Reading mutations in a nanobody against a molybdopterin-dependent oxidoreductase

The target, from Rhizobium leguminosarum, has this sequence: MEITDAQFKNLPHVDLEVKGQDGTIYKYSGVELGRILALASIPIKAQLRGKDIDKFIVALGADGFGAVFSLPEFDTGRFIVADELDGEPIGASDGPLQVISPDDARRSRWVKQLNRITVRKALP

The starting binder, a 115-residue nanobody, has this one: QVQLQESGGGLVQPGGSLRLSCAASGSSVSNYTMGWYRQPPGKQREWVATIYTIGYLDYADSVKGRFAISRDNAKNTVYLQMNDLKPEDTAVYYCNALNLDGSSWGQGTQVTVSS

The site comprises helical target residues, including Gln7, Asn10, Arg35, Ala38 and Leu39, and loop residues such as Leu11, Pro12, Ser41 to Lys45, and Gln47. The binder meets it with its three variable loops (CDR1, CDR2 and CDR3) and part of its framework. Numbering runs sequentially along each chain, without an antibody scheme, and residues belong to the binder unless marked as the target's.

All structures and binding changes here are computed predictions, not observations. Each step mutates the current lead, initially the starting binder, and is compared with it.

Problem 1. Is this binder predicted to improve with Tyr56→Arg/Asn99→Phe?

Solution. It appears not; predicted binding worsens sharply. In the current lead, Tyr56 of CDR2 rests against target Lys45, while Asn99 of CDR3 grazes target Gln7 and Leu39. The variant cannot be placed reliably. Arginine beside lysine could cause charge repulsion, although the bulky phenylalanine may also contribute. Both mutations are dropped.

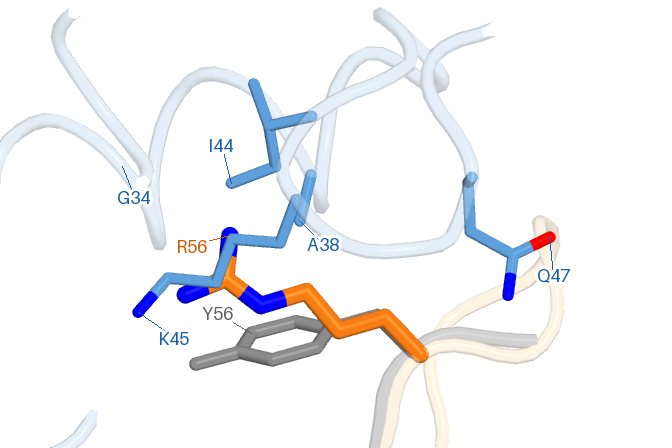
Tyr56→Arg overlaid on the earlier pose near target Ile44, Lys45 and Gln47, with the old side chain gray, the new one orange and target residues blue. These views use one predicted model apiece and draw its polar contacts as dashes; some don't hold up in repeat predictions, and the text doesn't count them.

Problem 2. Is modelled binding preserved, improved or reduced following Thr53→Val/Asp58→Gln?

Solution. Greatly reduced, so neither is kept. In CDR2, Thr53 hydrogen-bonds to target Ser41 and Asp58 forms a salt bridge with target Arg35. Valine lacks the hydroxyl and glutamine lacks the charge. No dependable binding arrangement emerges, and this step cannot separate the two losses.

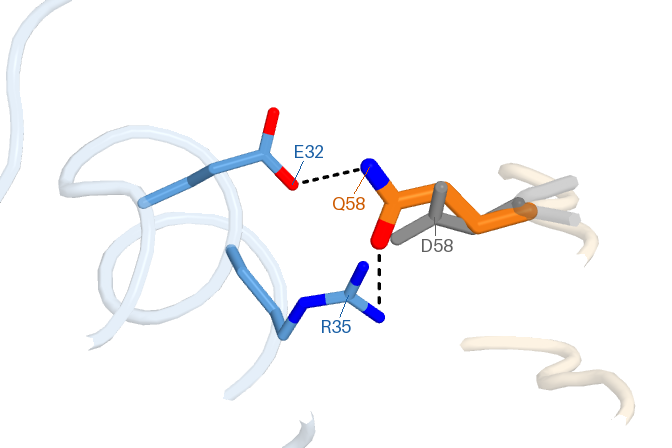
Asp58→Gln with target Glu32 and Arg35.

Problem 3. Claim: the Leu98→Ile/Leu100→Lys variant and the current lead are predicted to bind about equally. True or false?

Solution. False; the variant is predicted to bind far worse and is discarded. Both CDR3 leucines lie against target Leu39. Leu98 also reaches target Asn10 and Leu11, and the Leu100 backbone hydrogen-bonds to target Gln7. The variant's position is uncertain, but charged lysine plausibly suits this nonpolar patch poorly, and isoleucine's different branching may matter too.

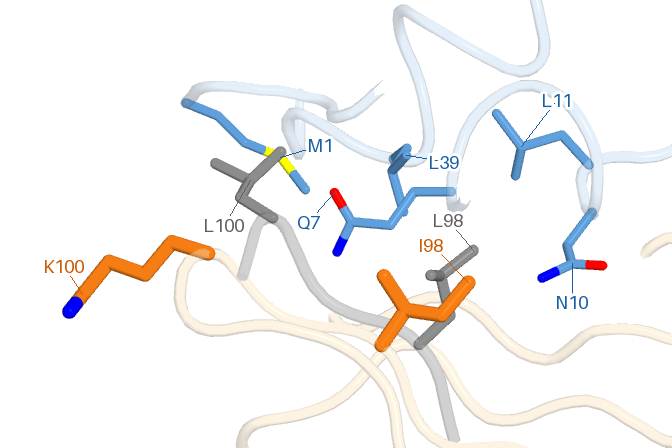
Leu98→Ile/Leu100→Lys with target Gln7, Asn10, Leu11 and Leu39.

Problem 4. In computed binding, is Thr53→Ile/Gly55→Ser an improvement or a regression?

Solution. Neither; it performs on par, and the current lead stands. Ile53 gives up the hydrogen bond to target Ser41 and only brushes that residue. Ser55, also in CDR2, skims target Gln47 as glycine does. The hydrogen bond therefore seems dispensable, which shifts suspicion in step 2 toward the lost Asp58 charge.

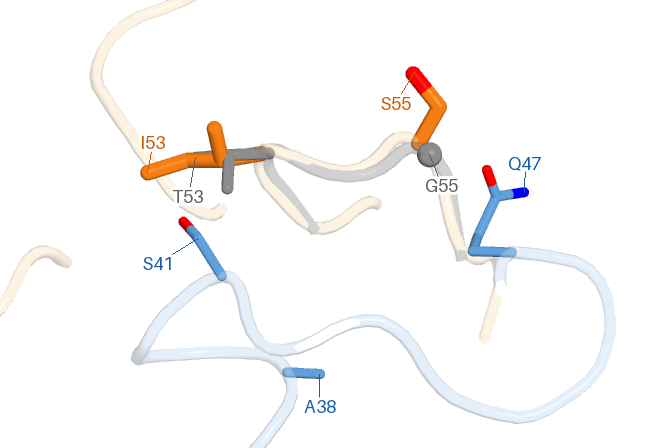
Thr53→Ile/Gly55→Ser with target Ala38, Ser41 and Gln47.

Problem 5. I would appreciate your view: is Tyr56→Leu/Ser103→Ala expected to make the binder stick better?

Solution. Yes, predicted binding improves, and this variant becomes the current lead. Where tyrosine leans on target Lys45, Leu56 settles against target Ile44, a natural pairing of aliphatic side chains. In CDR3, Ala103 turns serine's glancing contact with target Asn10 into closer packing. Either change could supply the gain.

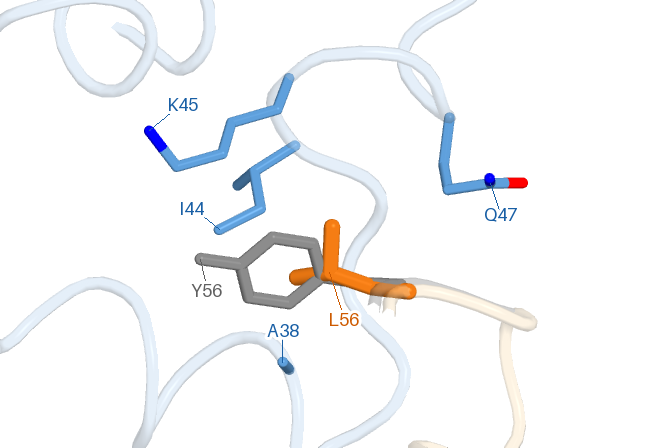
Tyr56→Leu with target Ile44, Lys45 and Gln47.

Problem 6. Is the binder predicted to improve with Tyr52→Arg/Gly102→Leu?

Solution. It appears not; modelled binding falls steeply, and both mutations are dropped. Tyr52 of CDR2 lies against target Arg35 and Ala38, while Gly102 of CDR3 just reaches target Ala6. No trustworthy complex is found. Arginine replaces a ring with a positive charge near another, and leucine may crowd the loop or restrict its backbone.

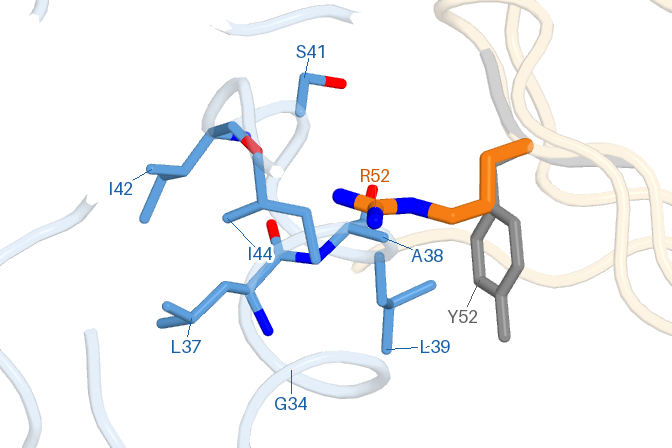
Tyr52→Arg overlaid on the earlier pose near target Ala38 and Leu39.

Problem 7. Is predicted binding preserved, improved or reduced following Thr33→Ile/Ile54→Trp?

Solution. Much reduced, so the current lead stays. Thr33 of CDR1 only grazes target Ala38 and Leu39, whereas Ile54 of CDR2 nestles among target Ala38, Ser41, Ile42 and Gln47. The variant has no reliable placement. Tryptophan may be too large for that niche, though Ile33 could share the blame.

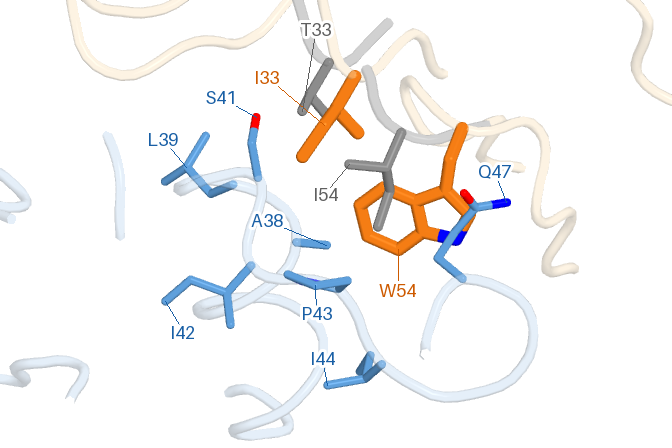
Thr33→Ile/Ile54→Trp with target Ala38, Leu39, Ser41, Ile42 and Gln47.

Problem 8. Claim: the Thr33→Asn/Thr50→Leu/Asn99→Tyr variant and the current lead have about equal computed binding. True or false?

Solution. False; the variant is predicted to bind worse and is set aside. Each mutated position, previously in faint contact, engages more. Asn33 packs against target Leu39 and hydrogen-bonds to its backbone, Leu50 of CDR2 meets target Pro12, and the Tyr99 backbone bonds to target Gln7. Yet Leu98 loses its packing against target Asn10, Leu11 and Leu39. That shift may outweigh these and other new contacts.

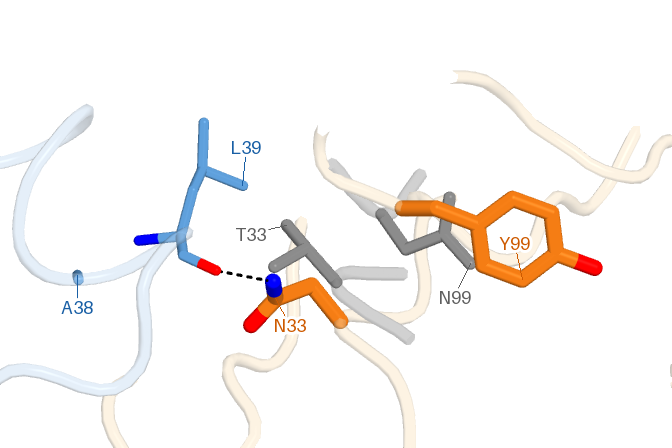
Thr33→Asn/Asn99→Tyr with target Ala38 and Leu39.

Problem 9. In modelled binding, is Tyr52→Leu/Leu98→Thr an improvement or a regression?

Solution. A large regression, and neither mutation is kept. Leucine cannot offer target Arg35 and Ala38 the flat face of Tyr52, and threonine has less reach than Leu98 toward target Asn10, Leu11 and Leu39. With no credible structure for the variant, either loss could be responsible.

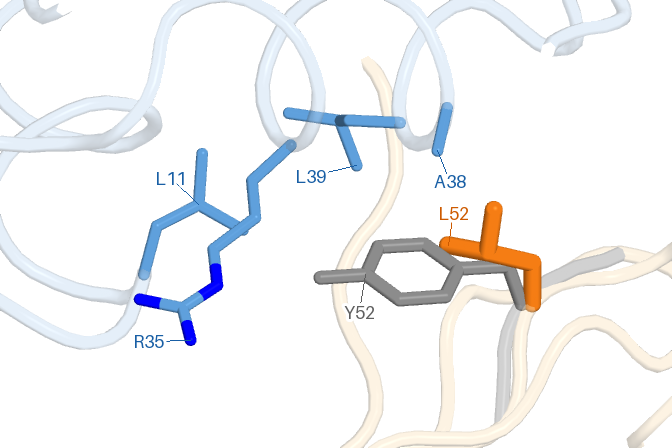
Tyr52→Leu overlaid on the earlier pose near target Arg35, Ala38 and Leu39.

Problem 10. What is your view: should Tyr52→Asn/Asn96→Thr make the binder stick better, according to prediction?

Solution. No, predicted binding is far worse, and the current lead is unchanged. Asn96 of CDR3 makes only marginal contact with target Asn10, so the likelier cause is exchanging the Tyr52 ring for a small polar amide beside target Arg35 and Ala38. The variant's placement is too uncertain to confirm this.

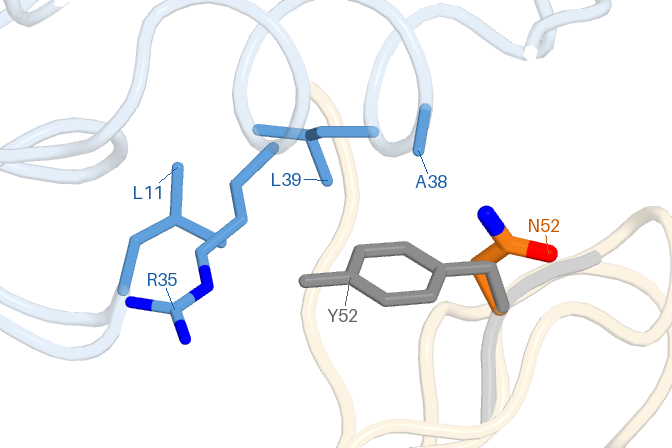
Tyr52→Asn overlaid on the earlier pose near target Arg35, Ala38 and Leu39.

Problem 11. Is the binder predicted to improve with Tyr52→Val/Leu98→Ser?

Solution. It appears not; computed binding drops heavily, and the pair is discarded. Both mutations shrink side chains that cover the target helix, at its Arg35 and Ala38 and at its Leu39 respectively. No convincing complex forms in the model. Valine's nonpolar character may be no substitute for the breadth of a ring.

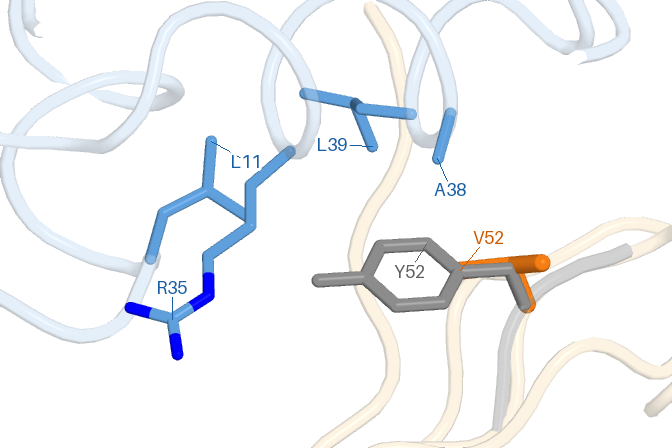
Tyr52→Val overlaid on the earlier pose near target Arg35, Ala38 and Leu39.

Problem 12. Is computed binding preserved, improved or reduced following Thr50→Tyr/Thr53→Ser/Leu98→Thr?

Solution. Improved, and all three mutations enter the current lead. Tyr50 packs against target Pro12, which threonine hardly reaches; aromatic rings often pair well with proline. Ser53 keeps the hydrogen bond to target Ser41. Thr98 retains target Leu39 but releases target Asn10 and Leu11. Meanwhile, Thr33 and Tyr52 gain contact with target Leu39, and Leu56 with target Gln47. Credit cannot be divided, but Thr98 is tolerated here, which points toward the loss of Tyr52 in step 9.

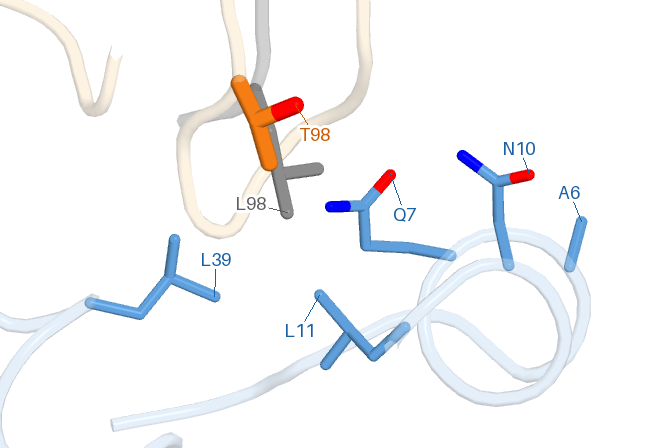
Leu98→Thr with target Asn10, Leu11 and Leu39.

Problem 13. Claim: the Tyr50→Ser/Asp58→Thr variant and the current lead are expected to bind about equally. True or false?

Solution. False; predicted binding is far weaker, so both mutations are dropped. Serine removes the ring that covers target Pro12, and neutral threonine cannot form a salt bridge with target Arg35. The variant cannot be positioned reliably. Since the starting binder manages with a small residue at 50, the lost charge is again a suspect.

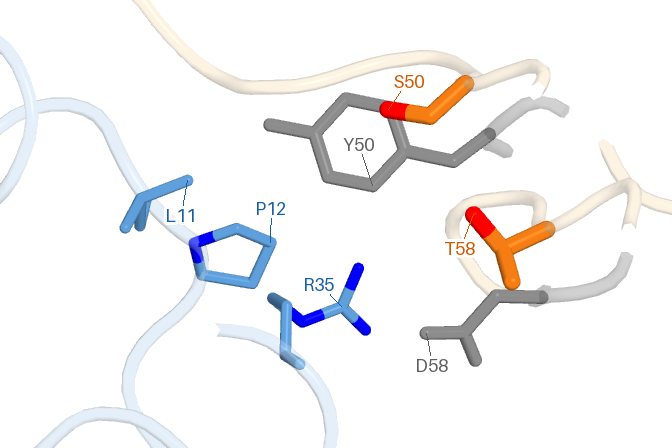
Tyr50→Ser/Asp58→Thr with target Pro12 and Arg35.

Problem 14. In predicted binding, is Thr98→Leu/Asp101→Tyr an improvement or a regression?

Solution. An improvement, making this variant the current lead. Restored Leu98 again spans target Asn10, Leu11 and Leu39. Position 101 of CDR3 stays peripheral, brushing target Ala6 instead of target Thr4. Hydrogen bonds appear between Tyr50 and the target Asn10 backbone, and between the Leu100 backbone and target Thr4, while Leu56 gains target Lys45. Contacts from Thr33 to target Leu39, Asn99 to target Gln7, and Leu100 to target Ile3 are lost. Fuller packing at 98 is a plausible cause, although Tyr101 may help indirectly.

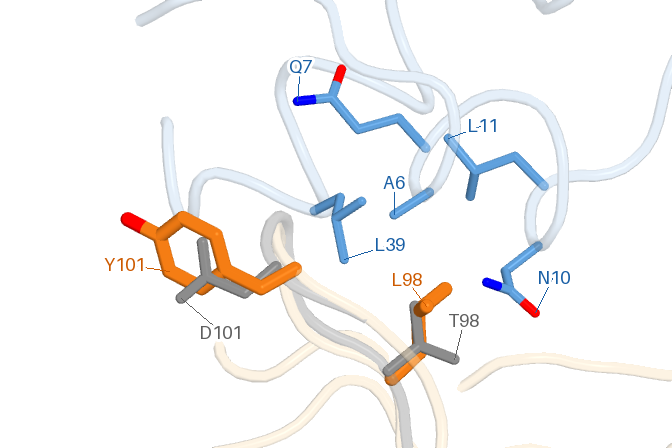
Thr98→Leu/Asp101→Tyr with target Ala6, Asn10, Leu11 and Leu39.

Problem 15. I would value your opinion: is Ile54→Tyr/Gly55→Thr predicted to make the binder stick better?

Solution. No, modelled binding gets worse, and neither is kept. Tyr54 gains a hydrogen bond to the target Ser41 backbone and reaches target Pro43, but loses isoleucine's packing against target Ala38. Thr55 still only skims target Gln47, and Leu56 lets go of target Lys45. Together with step 7, this suggests that large rings suit position 54 poorly.

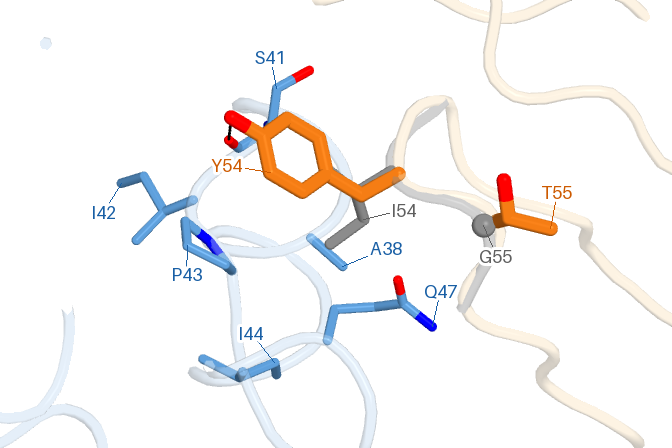
Ile54→Tyr/Gly55→Thr with target Ala38, Ser41, Pro43 and Gln47.

Problem 16. Is the binder predicted to improve with Tyr50→Phe/Tyr52→Met?

Solution. It appears not; predicted binding worsens greatly, and the current lead stands. Phenylalanine keeps a ring for target Pro12 but lacks the hydroxyl that bonds to the target Asn10 backbone. Flexible methionine replaces the ring lying against target Ala38 and Leu39. No dependable structure results. Every variant lacking Tyr52 fares this way, though each also carries another mutation.

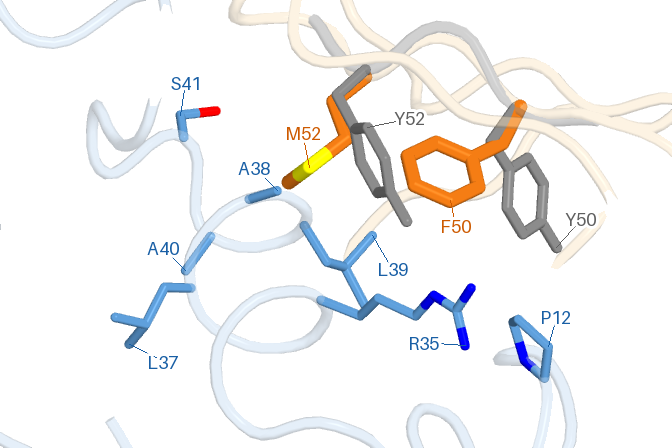
Tyr50→Phe/Tyr52→Met overlaid on the earlier pose near target Pro12, Ala38 and Leu39.

The best design is the step 14 variant, which differs from the start by Thr50→Tyr/Thr53→Ser/Tyr56→Leu/Asp101→Tyr/Ser103→Ala. It is predicted to bind far better, with a confidently modelled interface.

Its sequence is: QVQLQESGGGLVQPGGSLRLSCAASGSSVSNYTMGWYRQPPGKQREWVAYIYSIGLLDYADSVKGRFAISRDNAKNTVYLQMNDLKPEDTAVYYCNALNLYGASWGQGTQVTVSS

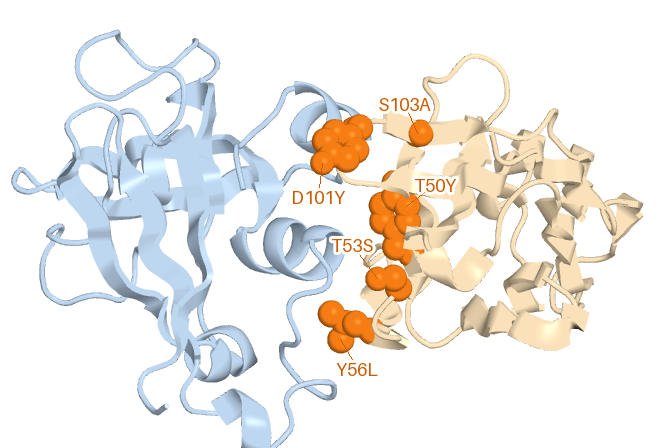
The whole final complex, with the target pale blue, the binder pale orange and side chains that differ from the start as orange spheres.

For this target, the predictions favor nonpolar cover over its Ala38 and Leu39, supplied by Tyr52, Ile54, Leu98 and Leu100. They favor a negative charge at 58 opposite target Arg35, and tyrosine at 50 to cover target Pro12 and bond to the target Asn10 backbone. Framework Trp47 and Tyr37 support those same areas, though neither is tested. Leucine at 56 suits target Ile44, alanine at 103 fits against target Asn10, and position 53 tolerates both polar and nonpolar side chains.

The predictions disfavor replacing Tyr52, neutralizing Asp58, putting large rings at 54 or 99, and adding positive charge at 56 or 100. Because the mutations come in groups, these preferences remain inferences, and a new hydrogen bond is best weighed against any packing lost with it.